# Two binder helices on a PIN domain: nineteen designs, taken in order

Target, a PIN domain-containing protein from Sphingomonadaceae: MKAVDTNILARFILADDEHQSAMASEILGAPVWVSLTVWLELGWVLSKRAALGRAMVADAIETLLQLGTIHTADRDGLSWAVTRYREGADWADMIHLVSARSVADGFVTFDRGIAIHAGQSPVPVETLI
Binder, the starting design, a 74-residue minibinder: SEEKLRIAKENAMIVRLIIATQPNPEAAVAKFQEWYERELARIEAIDDPDEKEIALDALEDALENFEEKIEKLQ

This is the structural model for those sequences.
Amino acid sequence: MKAVDTNILARFILADDEHQSAMASEILGAPVWVSLTVWLELGWVLSKRAALGRAMVADAIETLLQLGTIHTADRDGLSWAVTRYREGADWADMIHLVSARSVADGFVTFDRGIAIHAGQSPVPVETLI
Amino acid sequence: SEEKLRIAKENAMIVRLIIATQPNPEAAVAKFQEWYERELARIEAIDDPDEKEIALDALEDALENFEEKIEKLQ
Repeated sequence: MKAVDTNILARFILADDEHQSAMASEILGAPVWVSLTVWLELGWVLSKRAALGRAMVADAIETLLQLGTIHTADRDGLSWAVTRYREGADWADMIHLVSARSVADGFVTFDRGIAIHAGQSPVPVETLI
Repeated sequence: SEEKLRIAKENAMIVRLIIATQPNPEAAVAKFQEWYERELARIEAIDDPDEKEIALDALEDALENFEEKIEKLQ
């Protein structure tokens, strides 16, 4: 099983380069590993570089998560992160919470926005004054 | 018209992704219906009637596009 970088996923989603998008589709036809750091970068690439609106980024990532050849650390955590992102959360912040769930019993931050937007977070959020 | 073109490209992207990610046509139809209903709800919440009409027209075009693609798989 091969790991893929963000641009493999971006070419598959955007289909914005005929040759590279076709190669990306071929690669994703077999089992691949997608790390949380790649999911984090993908949200930025779609929203900032491709200028997709929040609802469309959420739709694309949600739909991509259903591809049977994609293997990842925490699929349920990623689905939760997509839901929070749809509702206004920062994508990177939600990925940080997902990544903490397996190894930490709390997430500490100075940013009140993280707890507010996380809703029912996979790990308790402590906001410092 | 620039706004309609952008929406049409984004909708076409989602239609293509649904076809490409679902294991069979029945699953693709179910996923498309879920997306379509969510999009319709979002569009119905738009205040500007001209913006809403543009988005509704683009969504109907996406439905026709999806139906054409799914027919070719069967």

PIN domains are best known as nucleases. Every structure and outcome described here was computed, not measured: a prediction model supplied them, and real binding may differ.

The site on the target combined a greasy surface with a charged rim. The target's F12, I13, L14, L52, M56, A60, T63 and L67 offered mostly nonpolar contacts, while its D59 and E62 supplied negative charge and its R86 a positive one. Two binder helices covered this surface. From helix 1, M13, I14, L17, A20 and T21 faced the greasy part, E10 rested against the target's L52 and M56, and R16 hydrogen-bonded to the backbone of the target's F12 and I13. Q22, in the loop that follows, hydrogen-bonded to the target's Q66. From helix 2, K31 formed a salt bridge with the target's E62, R38 formed salt bridges with its D59 and E62, and W35 hydrogen-bonded to its D59. Two binder acids, E34 and E39, lay near the target's acids, where like charges repel.

Each design below was compared with the reference, meaning the best design up to that point. The starting design was the first reference.

1. Design I14F/R38E made two changes. I14, on helix 1, touched the target's M56, D59 and A60; R38, on helix 2, held the salt bridges to D59 and E62 and also lay against R86. Predicted summary for I14F/R38E: a large setback, so the reference stood. The model settled on no reliable placement for the variant, leaving no new contacts to read. A likely reason is that glutamate at 38 set a negative charge against the target's acids, though the larger phenylalanine may have contributed.

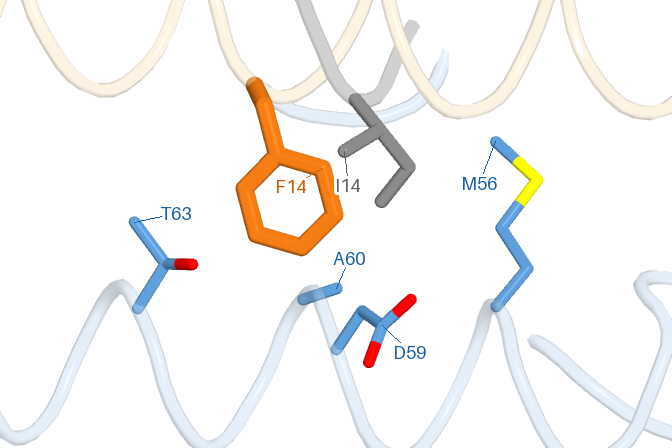
Close-up of I14F with the old side chain in gray, the new one in orange and the target's M56, D59, A60 and T63 in blue. Only one of the repeated predictions is pictured each time, with dashes for its possible hydrogen bonds; the text counts only contacts that most of the models share.

2. Design L17A made one change, in the middle of helix 1, where L17 touched the target's F12, I13 and A60. Regarding L17A on this binder, the prediction was much looser binding to the target than the reference showed, and the reference was kept. The variant had no dependable pose. Because the change stood alone, the loss belongs to it: alanine is probably too small to fill the space leucine occupied on this greasy surface.

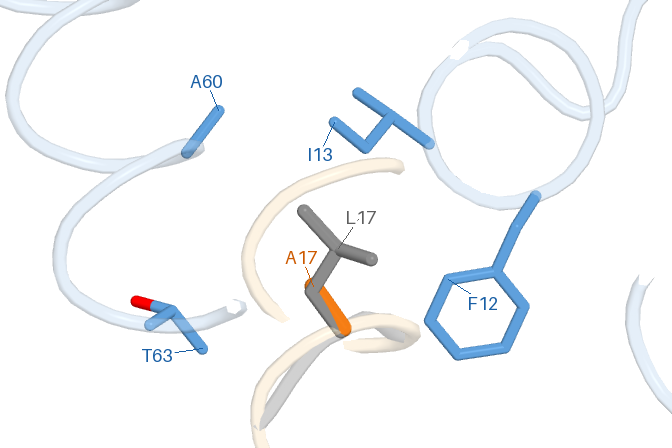
Close-up of L17A, laid onto the earlier design's pose, with the target's F12, I13, A60 and T63.

3. Design E10Q/K31G/R38Q made three changes. E10 touched the target's L52 and M56, K31 paired with E62 and lay on Q66, and R38 bridged D59 and E62. Annotation for the binder, as predicted: E10Q/K31G/R38Q made it bind the target much worse than the reference, which did not change. Again no trustworthy pose emerged. Two positive charges facing the target's acids had gone at once, which probably mattered, but the design cannot divide the loss among its three changes.

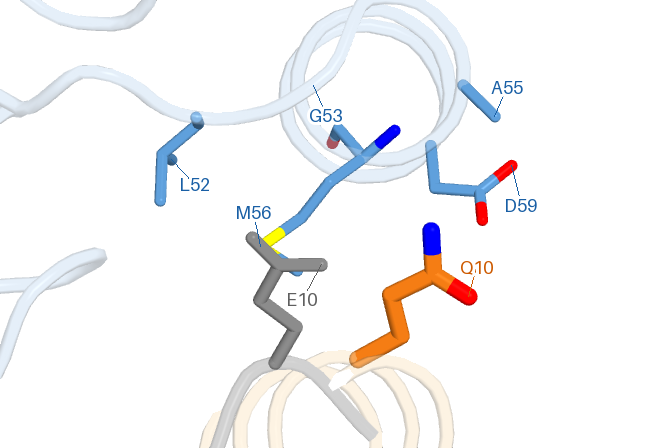
Close-up of E10Q with the target's L52, G53, A55, M56 and D59.

4. Design Q22K/K31V changed the loop residue that hydrogen-bonded to the target's Q66 and the helix 2 lysine that paired with its E62. There was reason to expect that Q22K/K31V made binding to the target much weaker than in the reference, which remained in place. K22 kept the hydrogen bond to Q66 and lay against it as well, whereas V31 only grazed Q66. R16 also lost its contact with the target's A15. The likeliest reason is the missing salt bridge, since valine carries no charge to offer E62.

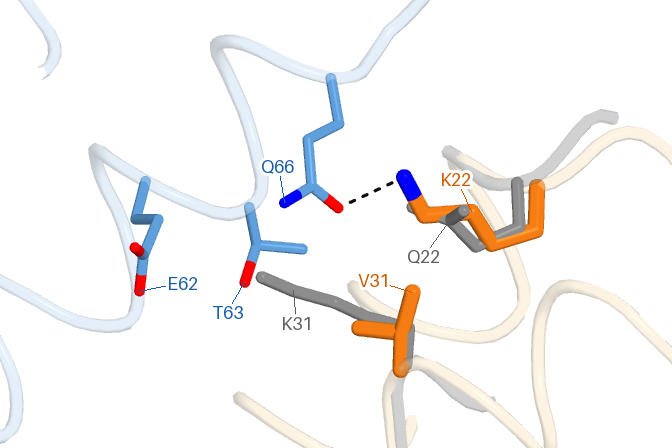
Close-up of K31V and Q22K with the target's E62, T63 and Q66.

5. Design T21R made one change near the end of helix 1, where T21 touched the target's F12, T63 and L67. In summary, T21R was predicted to be a large setback against the reference, which was retained. The model could not place the variant with confidence. Arginine is long and charged, and a mostly nonpolar spot that had held a small threonine probably accommodates it poorly.

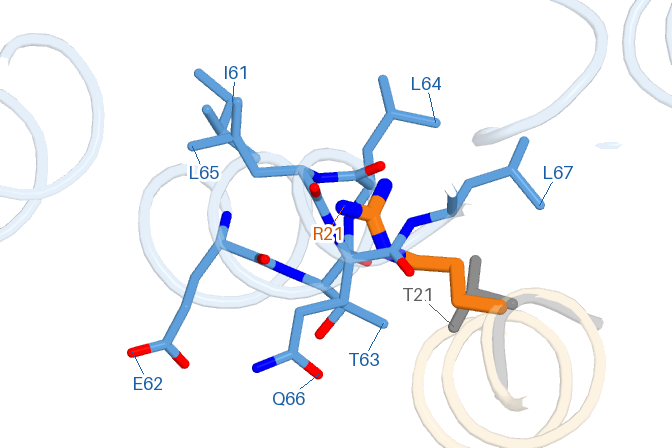
Close-up of T21R, laid onto the earlier design's pose, with the target's I61, E62, T63, L64, L65, Q66 and L67.

6. Design E10N made one change, replacing the glutamate that touched the target's L52 and M56. As for E10N on this binder, it was predicted to bind the target about as tightly as the reference, which was not replaced. N10 kept the contact with M56 and lost the one with L52, while K31 gained a contact with the target's T63. The shorter, uncharged side chain seems to have been tolerated because the M56 contact survived.

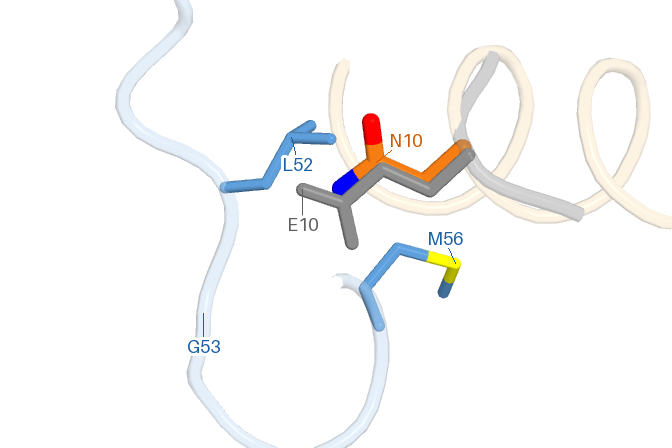
Close-up of E10N with the target's L52, G53 and M56.

7. Design E10D/Q22E/R42F made three changes: at E10, against the target's L52 and M56; at Q22, hydrogen-bonded to Q66; and at R42, on helix 2, which made only slight contact with A55. The computed annotation was that E10D/Q22E/R42F made the binder bind the target much worse than the reference, and nothing was carried forward. D10 still touched M56, but E22 and F42 found no lasting partner. M13 lost the target's I13, and I14 lost its A60. Added negative charge at 22, on a side of the target that already carries E62, may have hurt, but the changes were not separated.

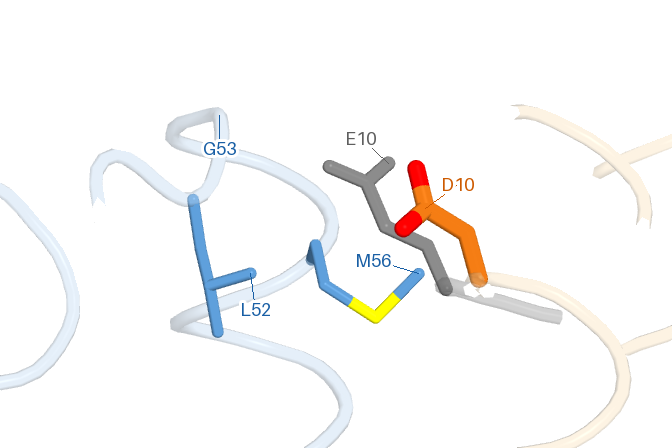
Close-up of E10D with the target's L52, G53 and M56.

8. Design E3L made one change near the start of helix 1, at a glutamate with no steady contact with the target. There was reason to expect that E3L made binding to the target stronger than in the reference, and E3L became the new reference. L3 touched nothing on the target either, so the interface contacts do not explain the gain.

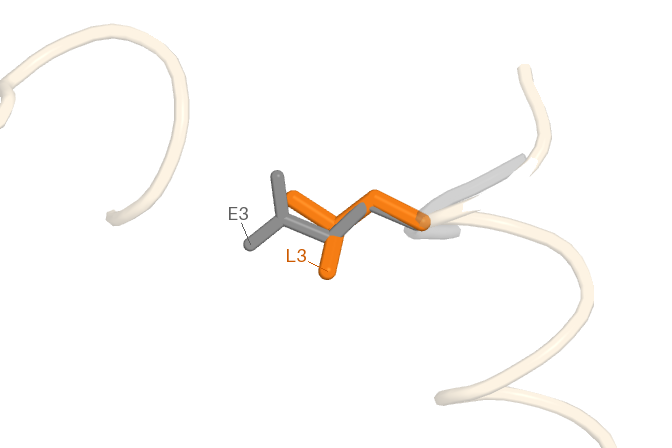
Close-up of E3L, with no target residue close enough to be drawn.

9. Design N11E/R16E made two changes on helix 1. N11 only grazed the target's M56, while R16 hydrogen-bonded to the backbone of F12 and I13. The predicted summary for N11E/R16E was a large setback, and the E3L design remained the reference. No reliable pose was found. Glutamate reverses arginine's charge and probably could not stand in for it at 16, although N11E added a second acid whose share is unknown.

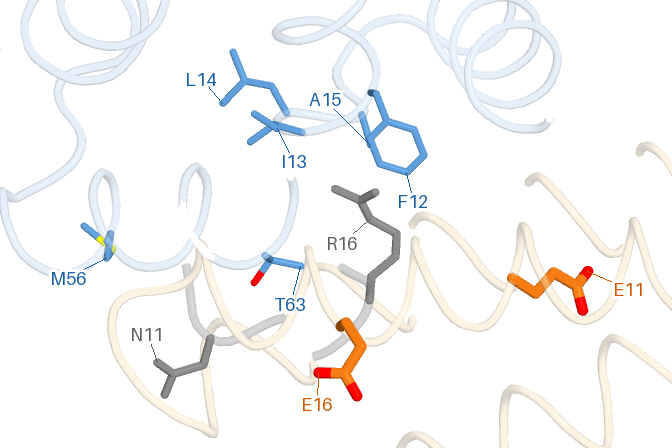
Close-up of R16E and N11E with the target's F12, I13, L14, A15, M56 and T63.

10. Design I14L/E37D made two changes. I14 touched the target's M56, D59 and A60; E37, on helix 2, had no steady contact with the target. With I14L/E37D, this binder was predicted to bind the target more tightly than the reference, and both changes were carried forward. The binder's new L14 kept M56 and D59 but gave up A60, while M13 gained a contact with the target's own L14. D37 touched nothing. Leucine's different shape may have let the neighboring methionine settle better, though E37D was never tested alone.

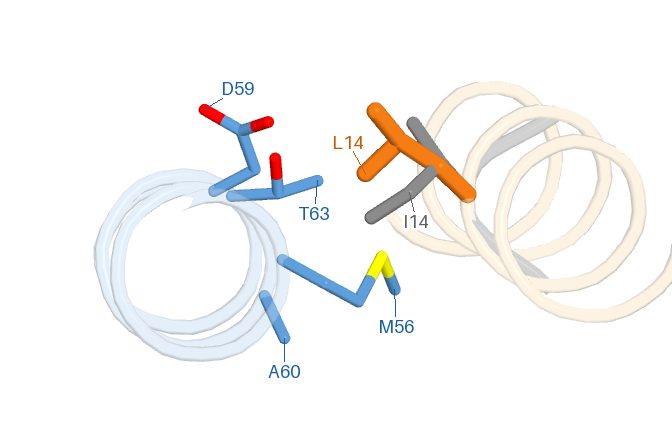
Close-up of I14L with the target's M56, D59, A60 and T63.

11. Design R16Q/T21I/K31Y made three changes. R16 hydrogen-bonded to the backbone of the target's F12 and I13, T21 touched F12, T63 and L67, and K31 paired with E62 while lying on T63 and Q66. Annotation for the binder: R16Q/T21I/K31Y was expected to make it bind the target much worse than the reference, which stayed. Q16 made no steady contact. I21 kept its partners and added L64 and Q66, and Y31 hydrogen-bonded to T63, yet Q22 lost its hydrogen bond to Q66. The new contacts probably did not repay the loss of two positively charged anchors.

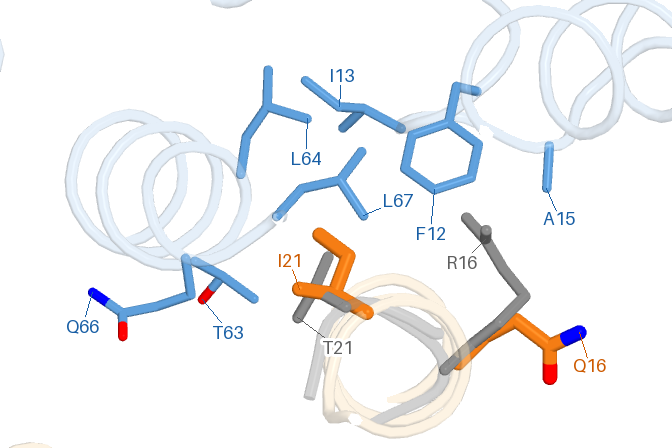
Close-up of T21I and R16Q with the target's F12, I13, A15, T63, L64, Q66 and L67.

12. Design M13L/K31Y/R38Y also made three changes. M13 touched the target's I13, L14, L52 and M56; K31 paired with E62; R38 bridged D59 and E62. There was reason to expect that M13L/K31Y/R38Y made binding much weaker than in the reference, which was left unchanged. L13 kept only the target's L14, Y31 kept T63 and Q66, and Y38 touched nothing steadily. W35 also lost its contacts with D59. Tyrosine lacks the positive charge that had answered the target's acids, a likely part of the loss.

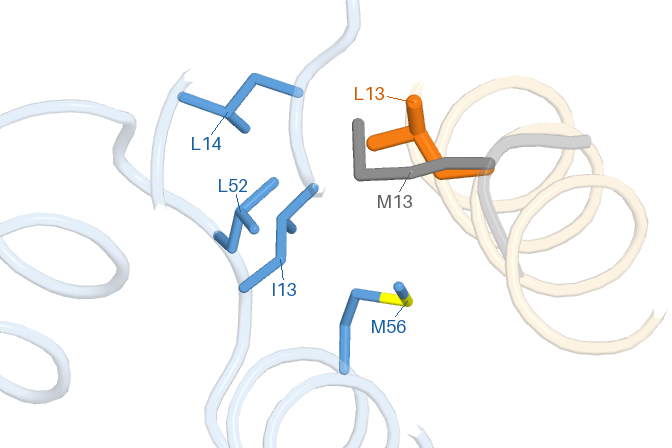
Close-up of M13L with the target's I13, L14, L52 and M56.

13. Design L14I/L17Q/R42Q restored the original isoleucine at 14, where leucine touched the target's M56 and D59. It also changed L17, set against F12, I13 and A60, and R42, which grazed A55. In summary, L14I/L17Q/R42Q was a large setback by prediction, and the reference was kept. No firm pose resulted. Polar glutamine was probably a poor substitute for leucine at 17, though the three changes came together.

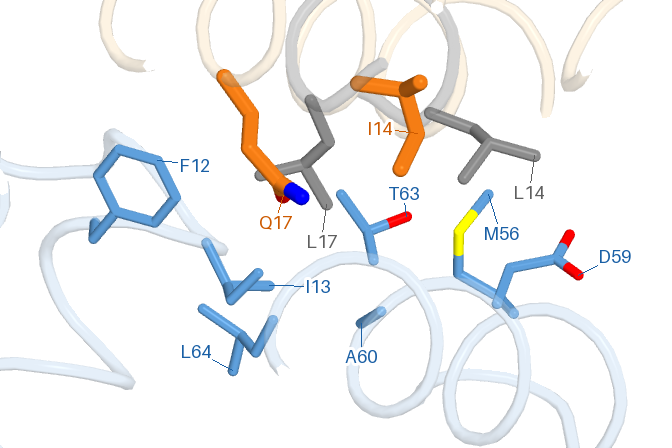
Close-up of L17Q and L14I with the target's F12, I13, M56, D59, A60, T63 and L64.

14. Design K31R/E44N made two changes on helix 2. K31 paired with the target's E62 and lay on T63 and Q66; E44 had no steady contact. Regarding K31R/E44N on this binder, the prediction was binding about equal to the reference, which was not replaced. R31 kept the salt bridge to E62 and hydrogen-bonded to T63 and to the backbone of D59. N44 touched nothing. Retaining the positive charge at 31 probably preserved what mattered there.

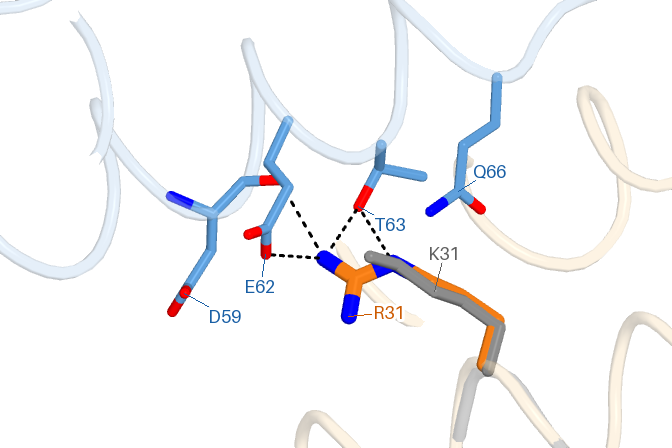
Close-up of K31R with the target's D59, E62, T63 and Q66.

15. Design L14F/L17I/I18K made three changes along helix 1. L14 touched the target's M56 and D59, L17 touched F12, I13 and A60, and I18 grazed T63. The predicted annotation was that L14F/L17I/I18K made the binder bind the target much worse than the reference, which stood. The model gave no dependable placement. Altered side-chain size and shape at two buried contacts may be responsible, but the new lysine at 18 cannot be excluded.

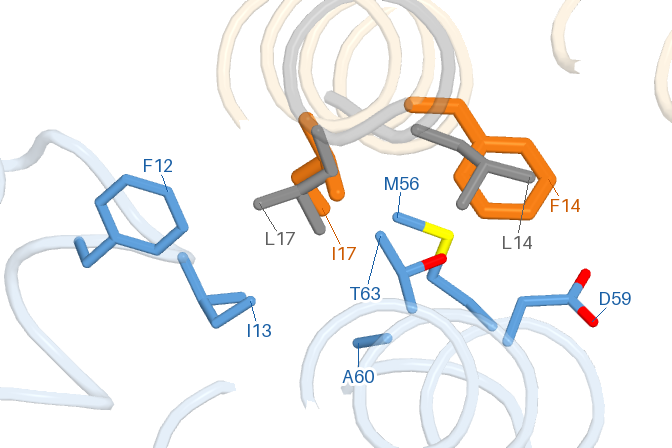
Close-up of L17I and L14F with the target's F12, I13, M56, D59, A60 and T63.

16. Design R42S made one change, at the helix 2 arginine that only grazed the target's A55. There was reason to expect that R42S made binding neither stronger nor weaker than in the reference, which was retained. S42 had no steady contact. The original touch was so slight that losing it probably cost little.

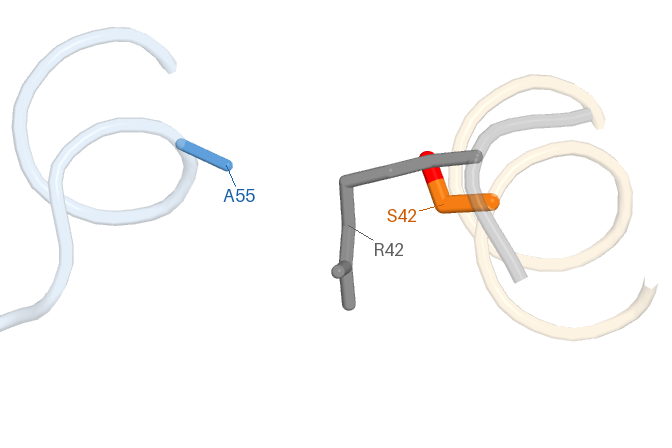
Close-up of R42S with the target's A55.

17. Design R6K/T21V/Q22S made three changes. R6, early in helix 1, had no steady contact; T21 touched the target's F12, T63 and L67; Q22 hydrogen-bonded to Q66. The predicted summary for R6K/T21V/Q22S was an improvement over the reference, and all three changes were carried forward. K6 hydrogen-bonded to the backbone of the target's A51, V21 kept all three of its partners, and S22 touched nothing steadily. Valine's less polar side chain may suit position 21, but the gain cannot be assigned to any one change.

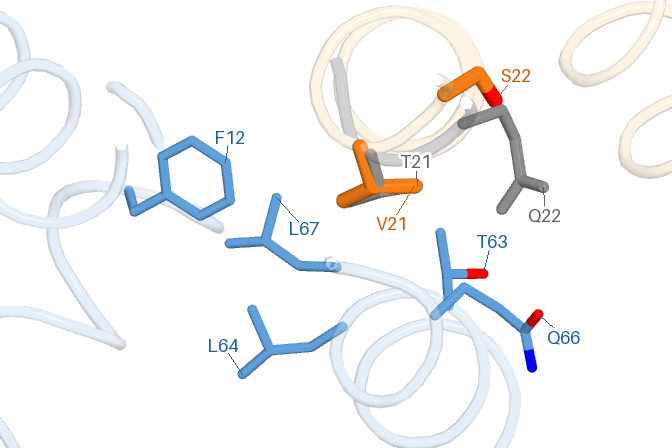
Close-up of T21V and Q22S with the target's F12, T63, L64, Q66 and L67.

18. Design D47E made one change, in a loop, at an aspartate with no steady contact with the target. As for D47E on this binder, it was predicted to bind the target much as the reference did, and it was not carried forward. E47 touched nothing either. The charge was unchanged and the site lay away from the interface, which fits the result.

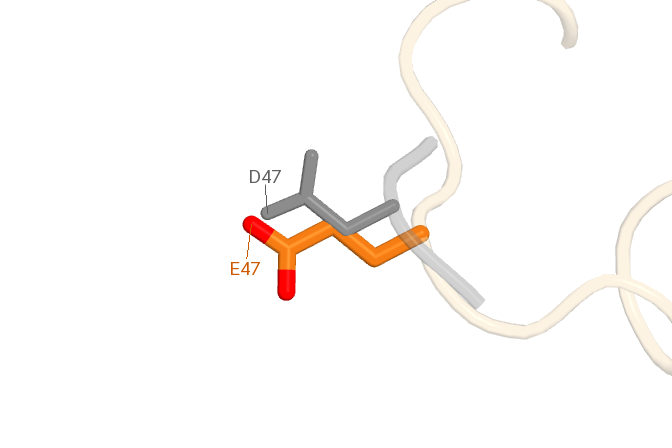
Close-up of D47E, with no target residue close enough to be drawn.

19. Design E10A/V21R made two changes on helix 1. E10 touched the target's L52 and M56, and V21 touched F12, T63 and L67. By prediction, E10A/V21R made the binder bind the target much worse than the reference, which stood to the end. No reliable pose was found. Arginine at 21 had also failed alone in T21R, so its size and charge are the likelier cause, although E10A may have added to the loss.

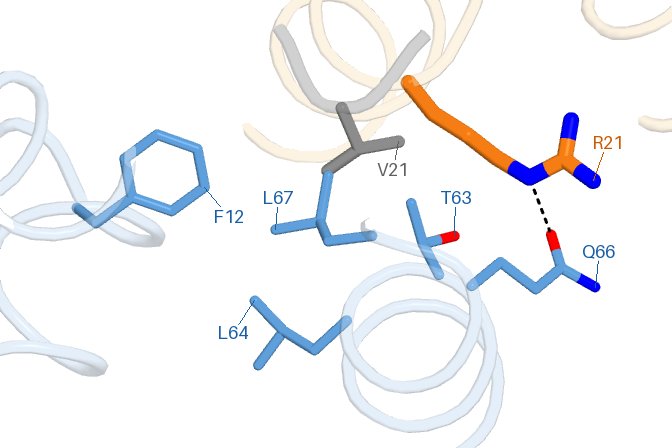
Close-up of V21R with the target's F12, T63, L64, Q66 and L67.

The best design overall was therefore the one reached with R6K/T21V/Q22S. It carried E3L, R6K, I14L, T21V, Q22S and E37D, and was predicted to bind far better than the starting design.

Binder, the final design: SELKLKIAKENAMLVRLIIAVSPNPEAAVAKFQEWYDRELARIEAIDDPDEKEIALDALEDALENFEEKIEKLQ

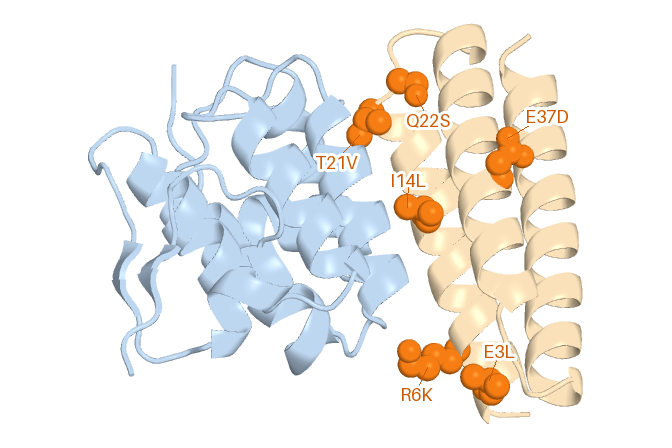
The whole final complex, with the target in pale blue, the binder in pale orange and the side chains that differ from the start as orange spheres.

What this target wants from a binder, as far as the predictions go, is a greasy ridge on one helix flanked by positive charge. The ridge is carried by M13, L14, L17 and V21. Position 17 has the clearest case: leucine was favored, alanine alone was costly, and glutamine and isoleucine appeared only in designs that fell far behind. Position 21 favored a small side chain, threonine or valine, and arginine should be avoided there. Isoleucine at 21 made more contacts but came in a losing combination, so it remains unsettled. At 14, leucine was in the winning combination, while phenylalanine occurred only in losing ones. At 13, methionine is the safe choice; leucine was tried only alongside other changes.

The charged positions are 16, 31 and 38. The predictions favor keeping arginine at 16, where it reaches the backbone of the target's F12 and I13, and at 38, where it meets D59 and E62. Position 31 accepted lysine or arginine opposite E62. Uncharged or acidic replacements at these three positions always accompanied large predicted losses, but never as single changes, so the size of each contribution is uncertain.

Elsewhere there was more freedom. Position 10 tolerated asparagine, position 42 tolerated serine, and the hydrogen bond from Q22 to the target's Q66 proved dispensable in the company of R6K and T21V. The benefit of E3L shows that a change away from the interface can matter for reasons the contacts do not reveal. W35 and A20 also touched the target but were never changed, nor were E34 and E39, the binder acids close to the target's own, so their importance remains open.